Side-chain substitutions in a minibinder against RaiA

The binder covered a patch of strands near the N terminus of its target, together with neighboring loops and part of a helix. That target was the ribosome-associated translation inhibitor RaiA from Pseudomonadota. Every structure here was predicted and every outcome computed, with nothing measured experimentally.

Target sequence: MKLPLQVSFHGIDRSEALENLIAKEVEGLHKFDADLISCRVAIESEGRHQNQGRECSVRVALNAPGHEFIMNTKNEDAHAAVRAAFDSLARQVKDNAAKRRGN

Starting binder, 92 residues: SRERIERDSRLFKRYYDRLDDAGEEIFDAAEEGDLERMAAAIREYERVVRLMRRLVRKNGPEFVARHGEGYELYKANFERQLRRLEYLRRRQ

On the binder's first helix, F27 lay across the target's strands while E24, D28 and E31 formed salt bridges with target R40. Its third helix met target K2, P4 and E19. Each variant was made from the running best, initially this design, and compared with it. All substitutions were in the binder.

1. E24D and G70Q were made together. E24 had hydrogen-bonded to target S8 and paired with R40, while G70 had only grazed target E16. The combination was computed to be favorable and became the running best. D24 kept the salt bridge, and Q70 packed against target D13 and R14, hydrogen-bonding to the latter's backbone. Binder Y16 switched to target D13, binder E31 gained a hydrogen bond to target S38, and binder D20 lost its bridge to target R14. Neither substitution could be credited separately.

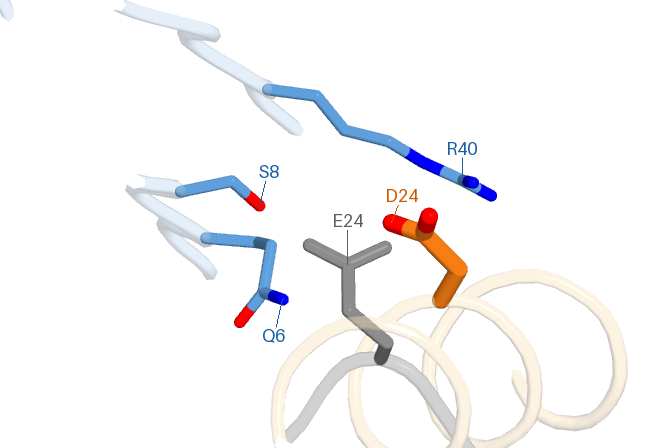
E24D beside target Q6, S8 and R40, with the old side chain gray, the new one orange and target residues blue. Here and below, any dashes link polar atoms that lie close in one sampled model; the discussion ignores those that don't recur across predictions.

2. D24Q replaced an aspartate paired with target R40. It was computed to be strongly unfavorable, and no reliable binding pose emerged. An amide can hydrogen-bond but cannot form a salt bridge, so the lost charge was a likely cause.

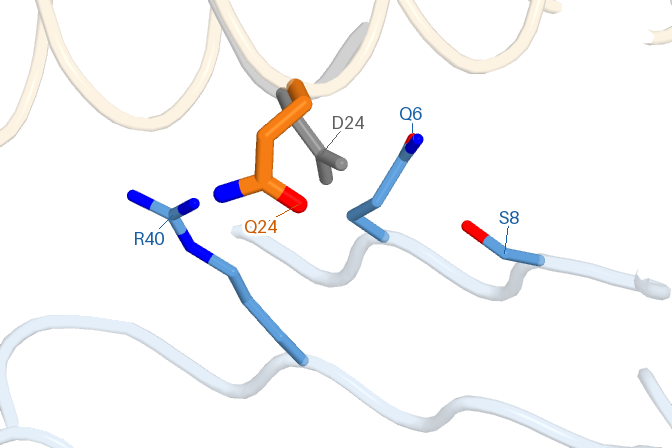
D24Q overlaid on the earlier pose, with target Q6, S8 and R40.

3. E31S altered a glutamate that had hydrogen-bonded to target S38 and bridged to R40. The computed effect was unfavorable. S31 made no lasting contact and binder R84 left target P4, although binder D24 gained a hydrogen bond to target Q6. Serine probably lacked both the reach and the charge to engage the arginine.

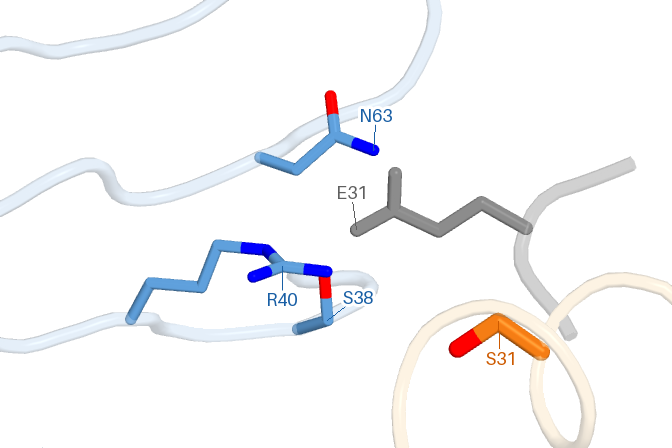
E31S with target S38, R40 and N63.

4. K13Y exchanged a lysine salt-bridged to target D13 for tyrosine. This was computed to be highly unfavorable, leaving the binder without a dependable placement. The lost charge pair or the bulky ring may have unsettled this pose.

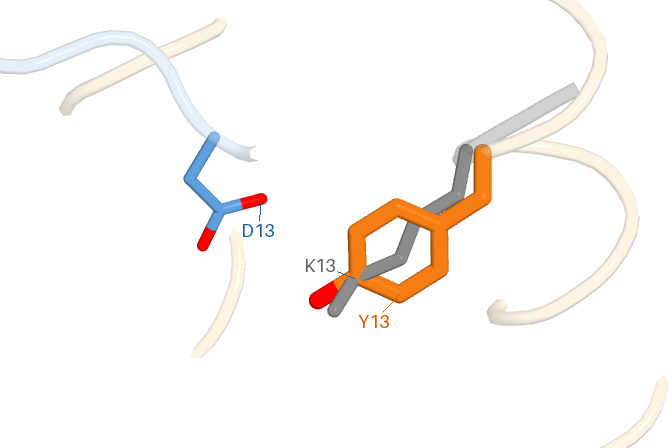
K13Y superposed on the earlier pose, beside target D13.

5. D20A was combined with L73V. D20 had rested against target S8, and L73 against target R14 and E16. Together they were computed to be strongly unfavorable, and the complex could not be modelled reliably. Both side chains became smaller, perhaps loosening the packing, but their effects were not separated.

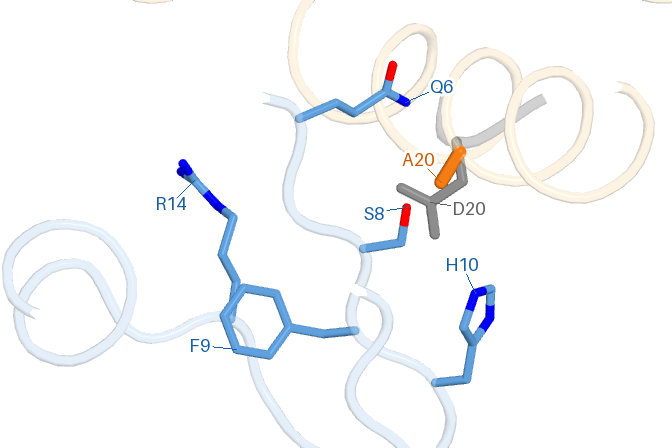
D20A among target Q6, S8, F9, H10 and R14.

6. D24T put threonine in place of the aspartate bridging to target R40. The prediction was very unfavorable, with no trustworthy pose. Two differently shaped neutral residues had now fared poorly where both acids formed a salt bridge, suggesting a need for negative charge.

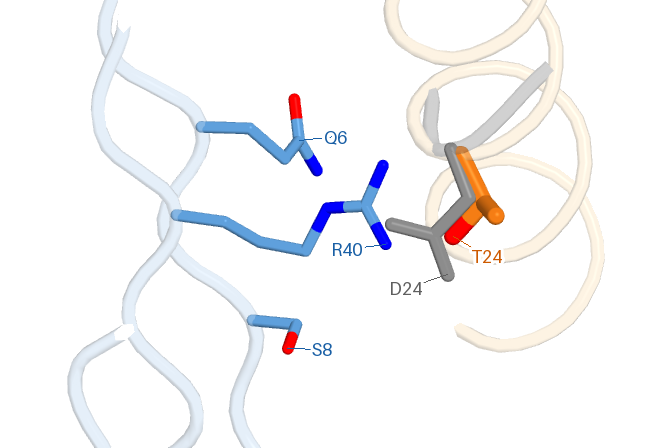
D24T with target Q6, S8 and R40.

7. F27Y accompanied Q70H. F27 had covered target P4, L5, Q6, S38 and R40, and Q70 had contacted target D13 and R14. The pair was computed to be unfavorable, and its placement was uncertain. An added hydroxyl at a crowded site or a poorly fitting histidine could have been responsible.

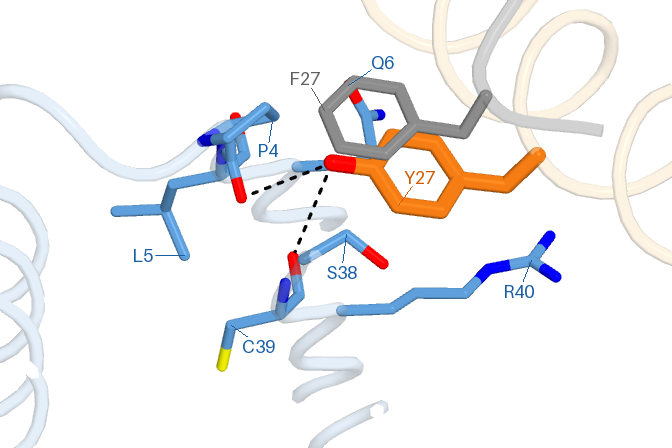
F27Y amid target P4, L5, Q6, S38, C39 and R40.

8. D28E lengthened another acid paired with target R40. Although the charge was preserved, the change was computed to be strongly unfavorable. No convincing pose resulted, suggesting that the extra methylene did not suit the geometry around the arginine.

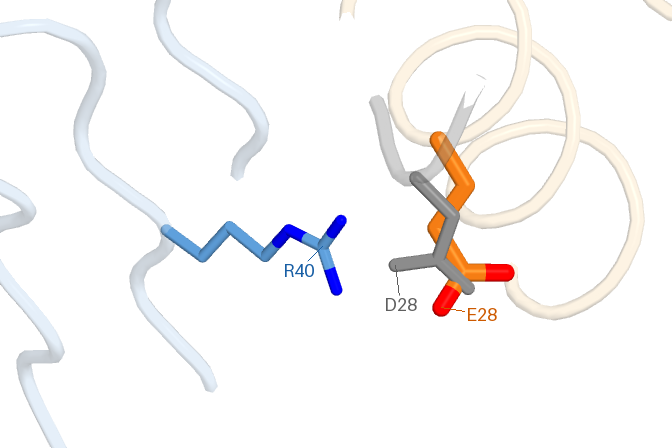
D28E beside target R40.

9. F27M and E31Q changed the ring lying on the target's strands and the glutamate bonded to target S38 and R40. Computation rated the variant unfavorable and left its binding mode unresolved. Loss of the flat ring, the charge or both may have mattered.

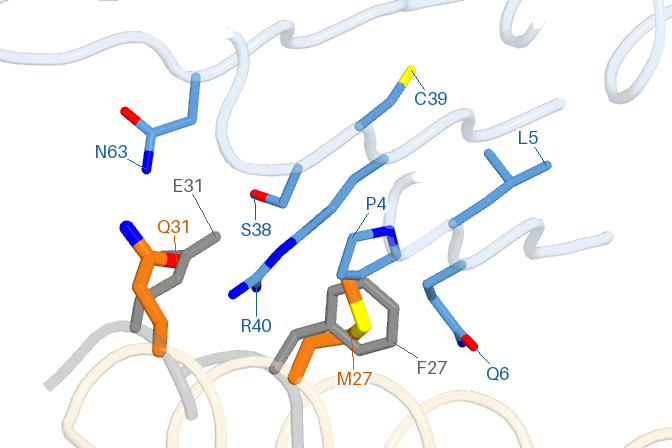
F27M and E31Q with target P4, L5, Q6, S38, C39, R40 and N63.

10. Q70V replaced the glutamine lying against target D13 and R14. A strongly unfavorable outcome was computed, without a credible pose. Valine's side chain cannot hydrogen-bond to the target backbone, and its branching suits helices poorly; either may have contributed.

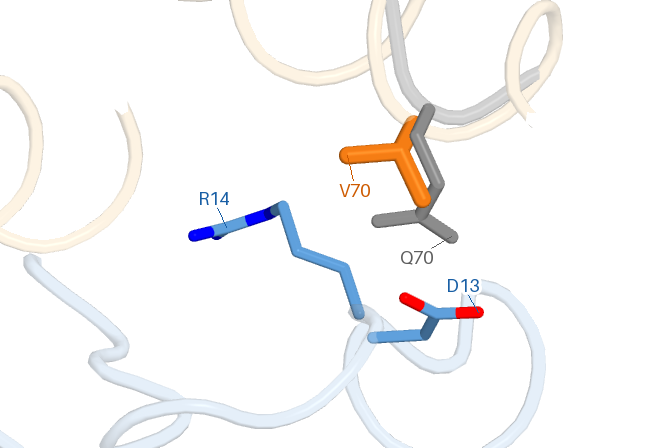
Q70V overlaid on the earlier pose, with target D13 and R14.

11. Q70R exchanged the same glutamine, with its hydrogen bond to the target's R14 backbone, for arginine. It was computed to be unfavorable. New contacts could not be assigned confidently, but repulsion from target R14 was plausible.

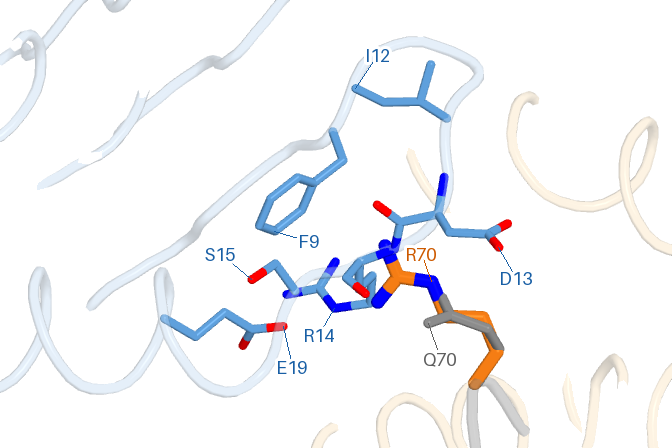
Q70R overlaid on the earlier pose, with target F9, I12, D13, R14, S15 and E19.

12. F27H altered the ring spanning target P4, L5, Q6, S38 and R40. The result was computed to be highly unfavorable, with no well-defined complex. Histidine is smaller and more polar, so the site probably needed phenylalanine's broad nonpolar face.

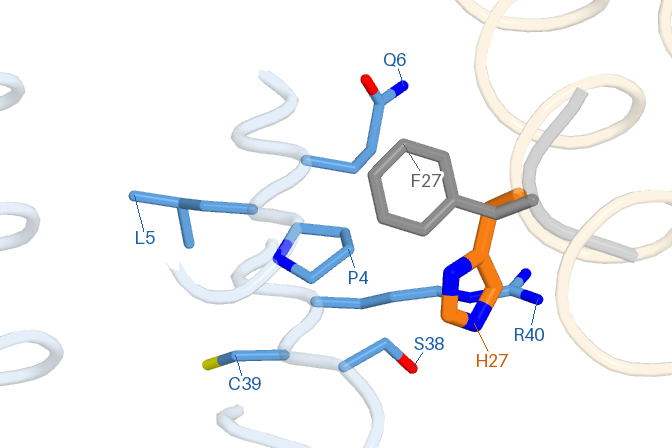
F27H superposed on the earlier pose, with target P4, L5, Q6, S38, C39 and R40.

13. Y74H and R84V changed residues that had leaned on target R14 and P4, respectively. This variant was computed to be unfavorable. In a shifted pose, V84 still met target P4, H74 only brushed target R14 and E19, and binder K13 and Y16 lost target D13. The sparser interface may explain the result, which could not be assigned to either substitution.

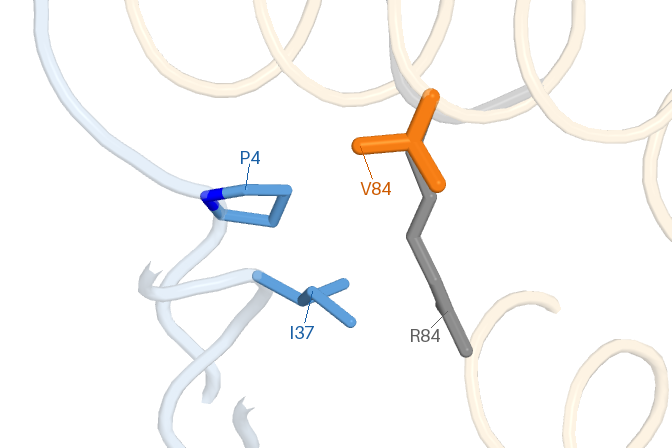
R84V with target P4 and I37, the old binder overlaid on the new pose.

14. Q70R was paired with Y87R. Q70 had contacted target D13 and R14, and Y87 had rested on target M1. The computed outcome was unfavorable. The binder moved, with R70 meeting target E16, bridging to E19 and hydrogen-bonding to N20, while R87 found no stable partner. Binder K13 and Y16 left target D13, and contacts formed with target R14 and S8. The gains apparently did not offset the losses.

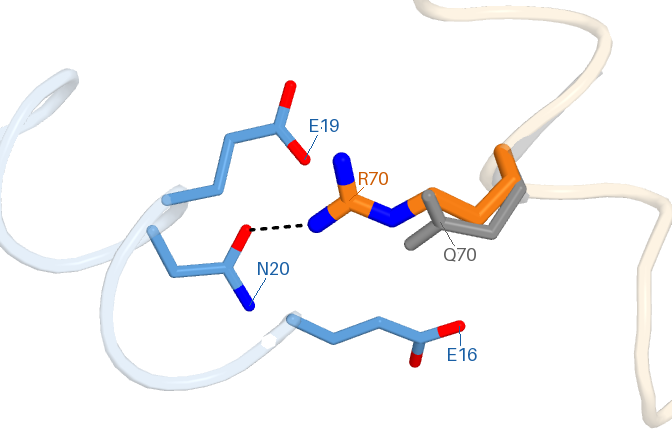
Q70R with target E16, E19 and N20, the old binder overlaid on the new pose.

15. D20S replaced an aspartate resting against target S8. Computed to be favorable, it was carried forward. The pose shifted, and S20 formed a backbone-mediated hydrogen bond with target Q6. Binder D24 gained hydrogen bonds to target Q6 and S8, binder Y16 moved to target R14, and binder K13 and Y16 released target D13. The smaller side chain may have let the first helix settle better against the strand.

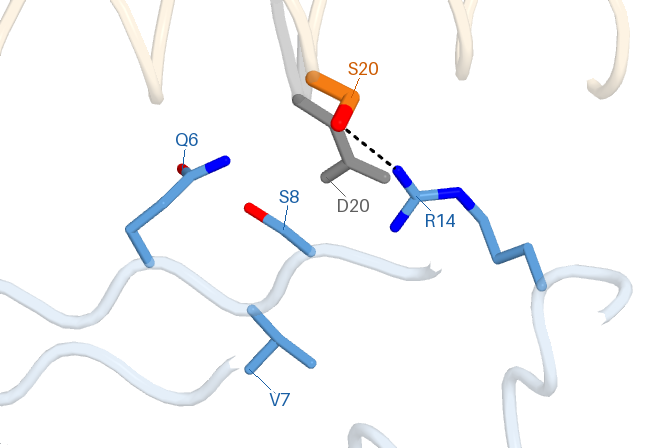
D20S with target Q6, V7, S8 and R14, the old binder overlaid on the new pose.

16. R84L changed an arginine that now lay against target P4 and S38. The substitution was computed to be strongly favorable and joined the running best. L84 packed against target P4, while binder Q81 ceased to. The contacts alone did not explain so large a gain, though leucine may have covered the proline without the cost of partly burying a charge.

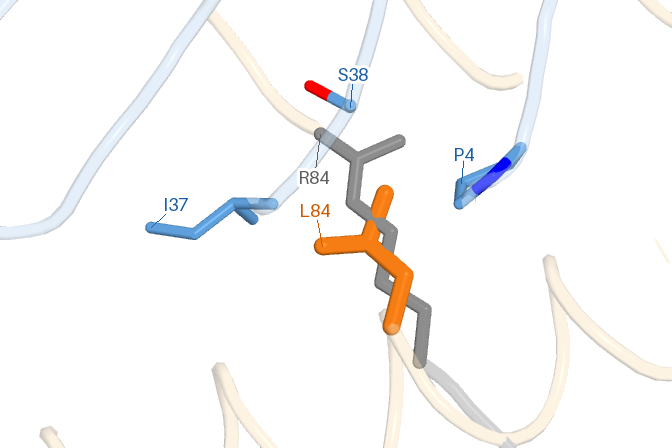
R84L with target P4, I37 and S38.

17. K75R replaced a lysine with no persistent target contact. The computed effect was essentially neutral, and the running best was retained. R75 also found no partner, which probably explained the indifference.

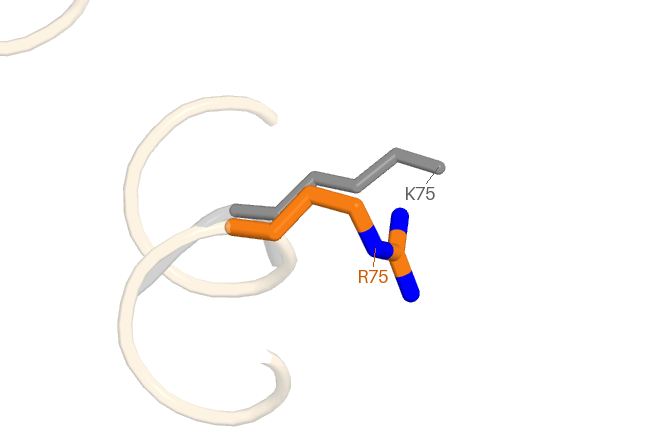
K75R, with no target residue near enough to draw.

18. Y74D replaced a tyrosine that now packed against and hydrogen-bonded to target E19. It was computed to be strongly unfavorable. D74 bridged to target R14 but sat near the like charge of target E19, and binder E31 and E69 approached target E68 and E16, respectively. Hydrogen bonds to target N20 and the L5 and M1 backbones disappeared. Repulsion and lost bonds probably outweighed the new salt bridge.

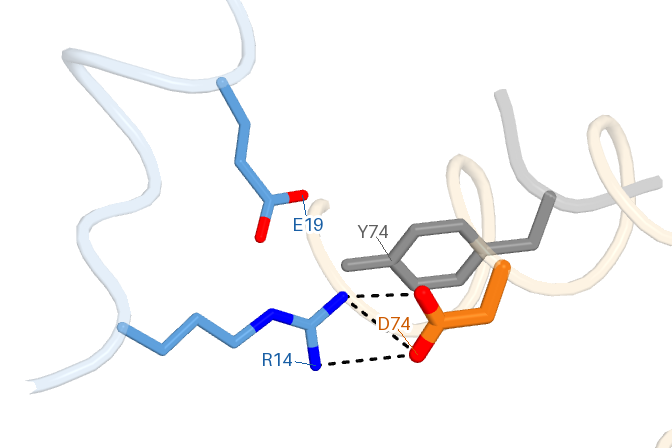
Y74D with target R14 and E19.

The best design overall was variant 16, carrying D20S, E24D, G70Q and R84L. It was computed to be far more favorable than the start, with a confidently predicted interface.

Final binder: SRERIERDSRLFKRYYDRLSDAGDEIFDAAEEGDLERMAAAIREYERVVRLMRRLVRKNGPEFVARHGEQYELYKANFERQLRLLEYLRRRQ

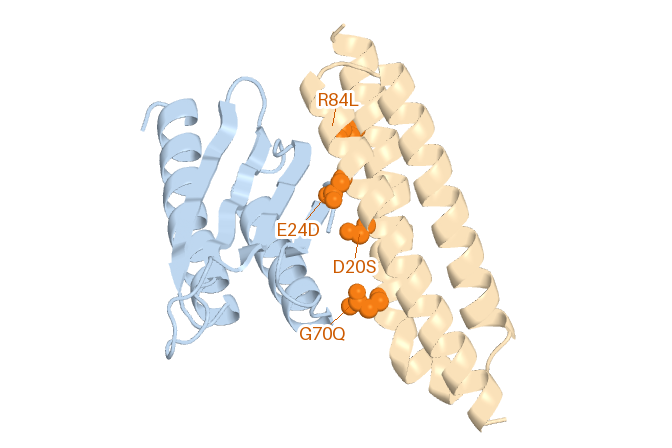
The whole final complex, with the target pale blue, the binder pale orange and side chains differing from the start shown as orange spheres.

On the binder's first helix, the predictions favored three acids around target R40: aspartates at 24 and 28 and glutamate at 31. Beside them they favored phenylalanine at 27 across the strands and a small polar serine at 20 near target Q6. On the third helix, they favored nonpolar leucine at 84 against target P4 and tyrosine at 74 against target E19. Glutamine at 70, which finally met target E16 and N20, was preferred to valine or arginine, although these were compared only before the pose shifted. Binder N77 and R80 hydrogen-bonded to the target's N-terminal backbone but were never varied.

The predictions argued against neutralizing the acids around target R40, lengthening binder D28, making the ring at 27 smaller and more polar, introducing tyrosine at 13, or placing an acid beside target E19. They also suggested that a new salt bridge was not enough when it came at the expense of neighboring packing and hydrogen bonds.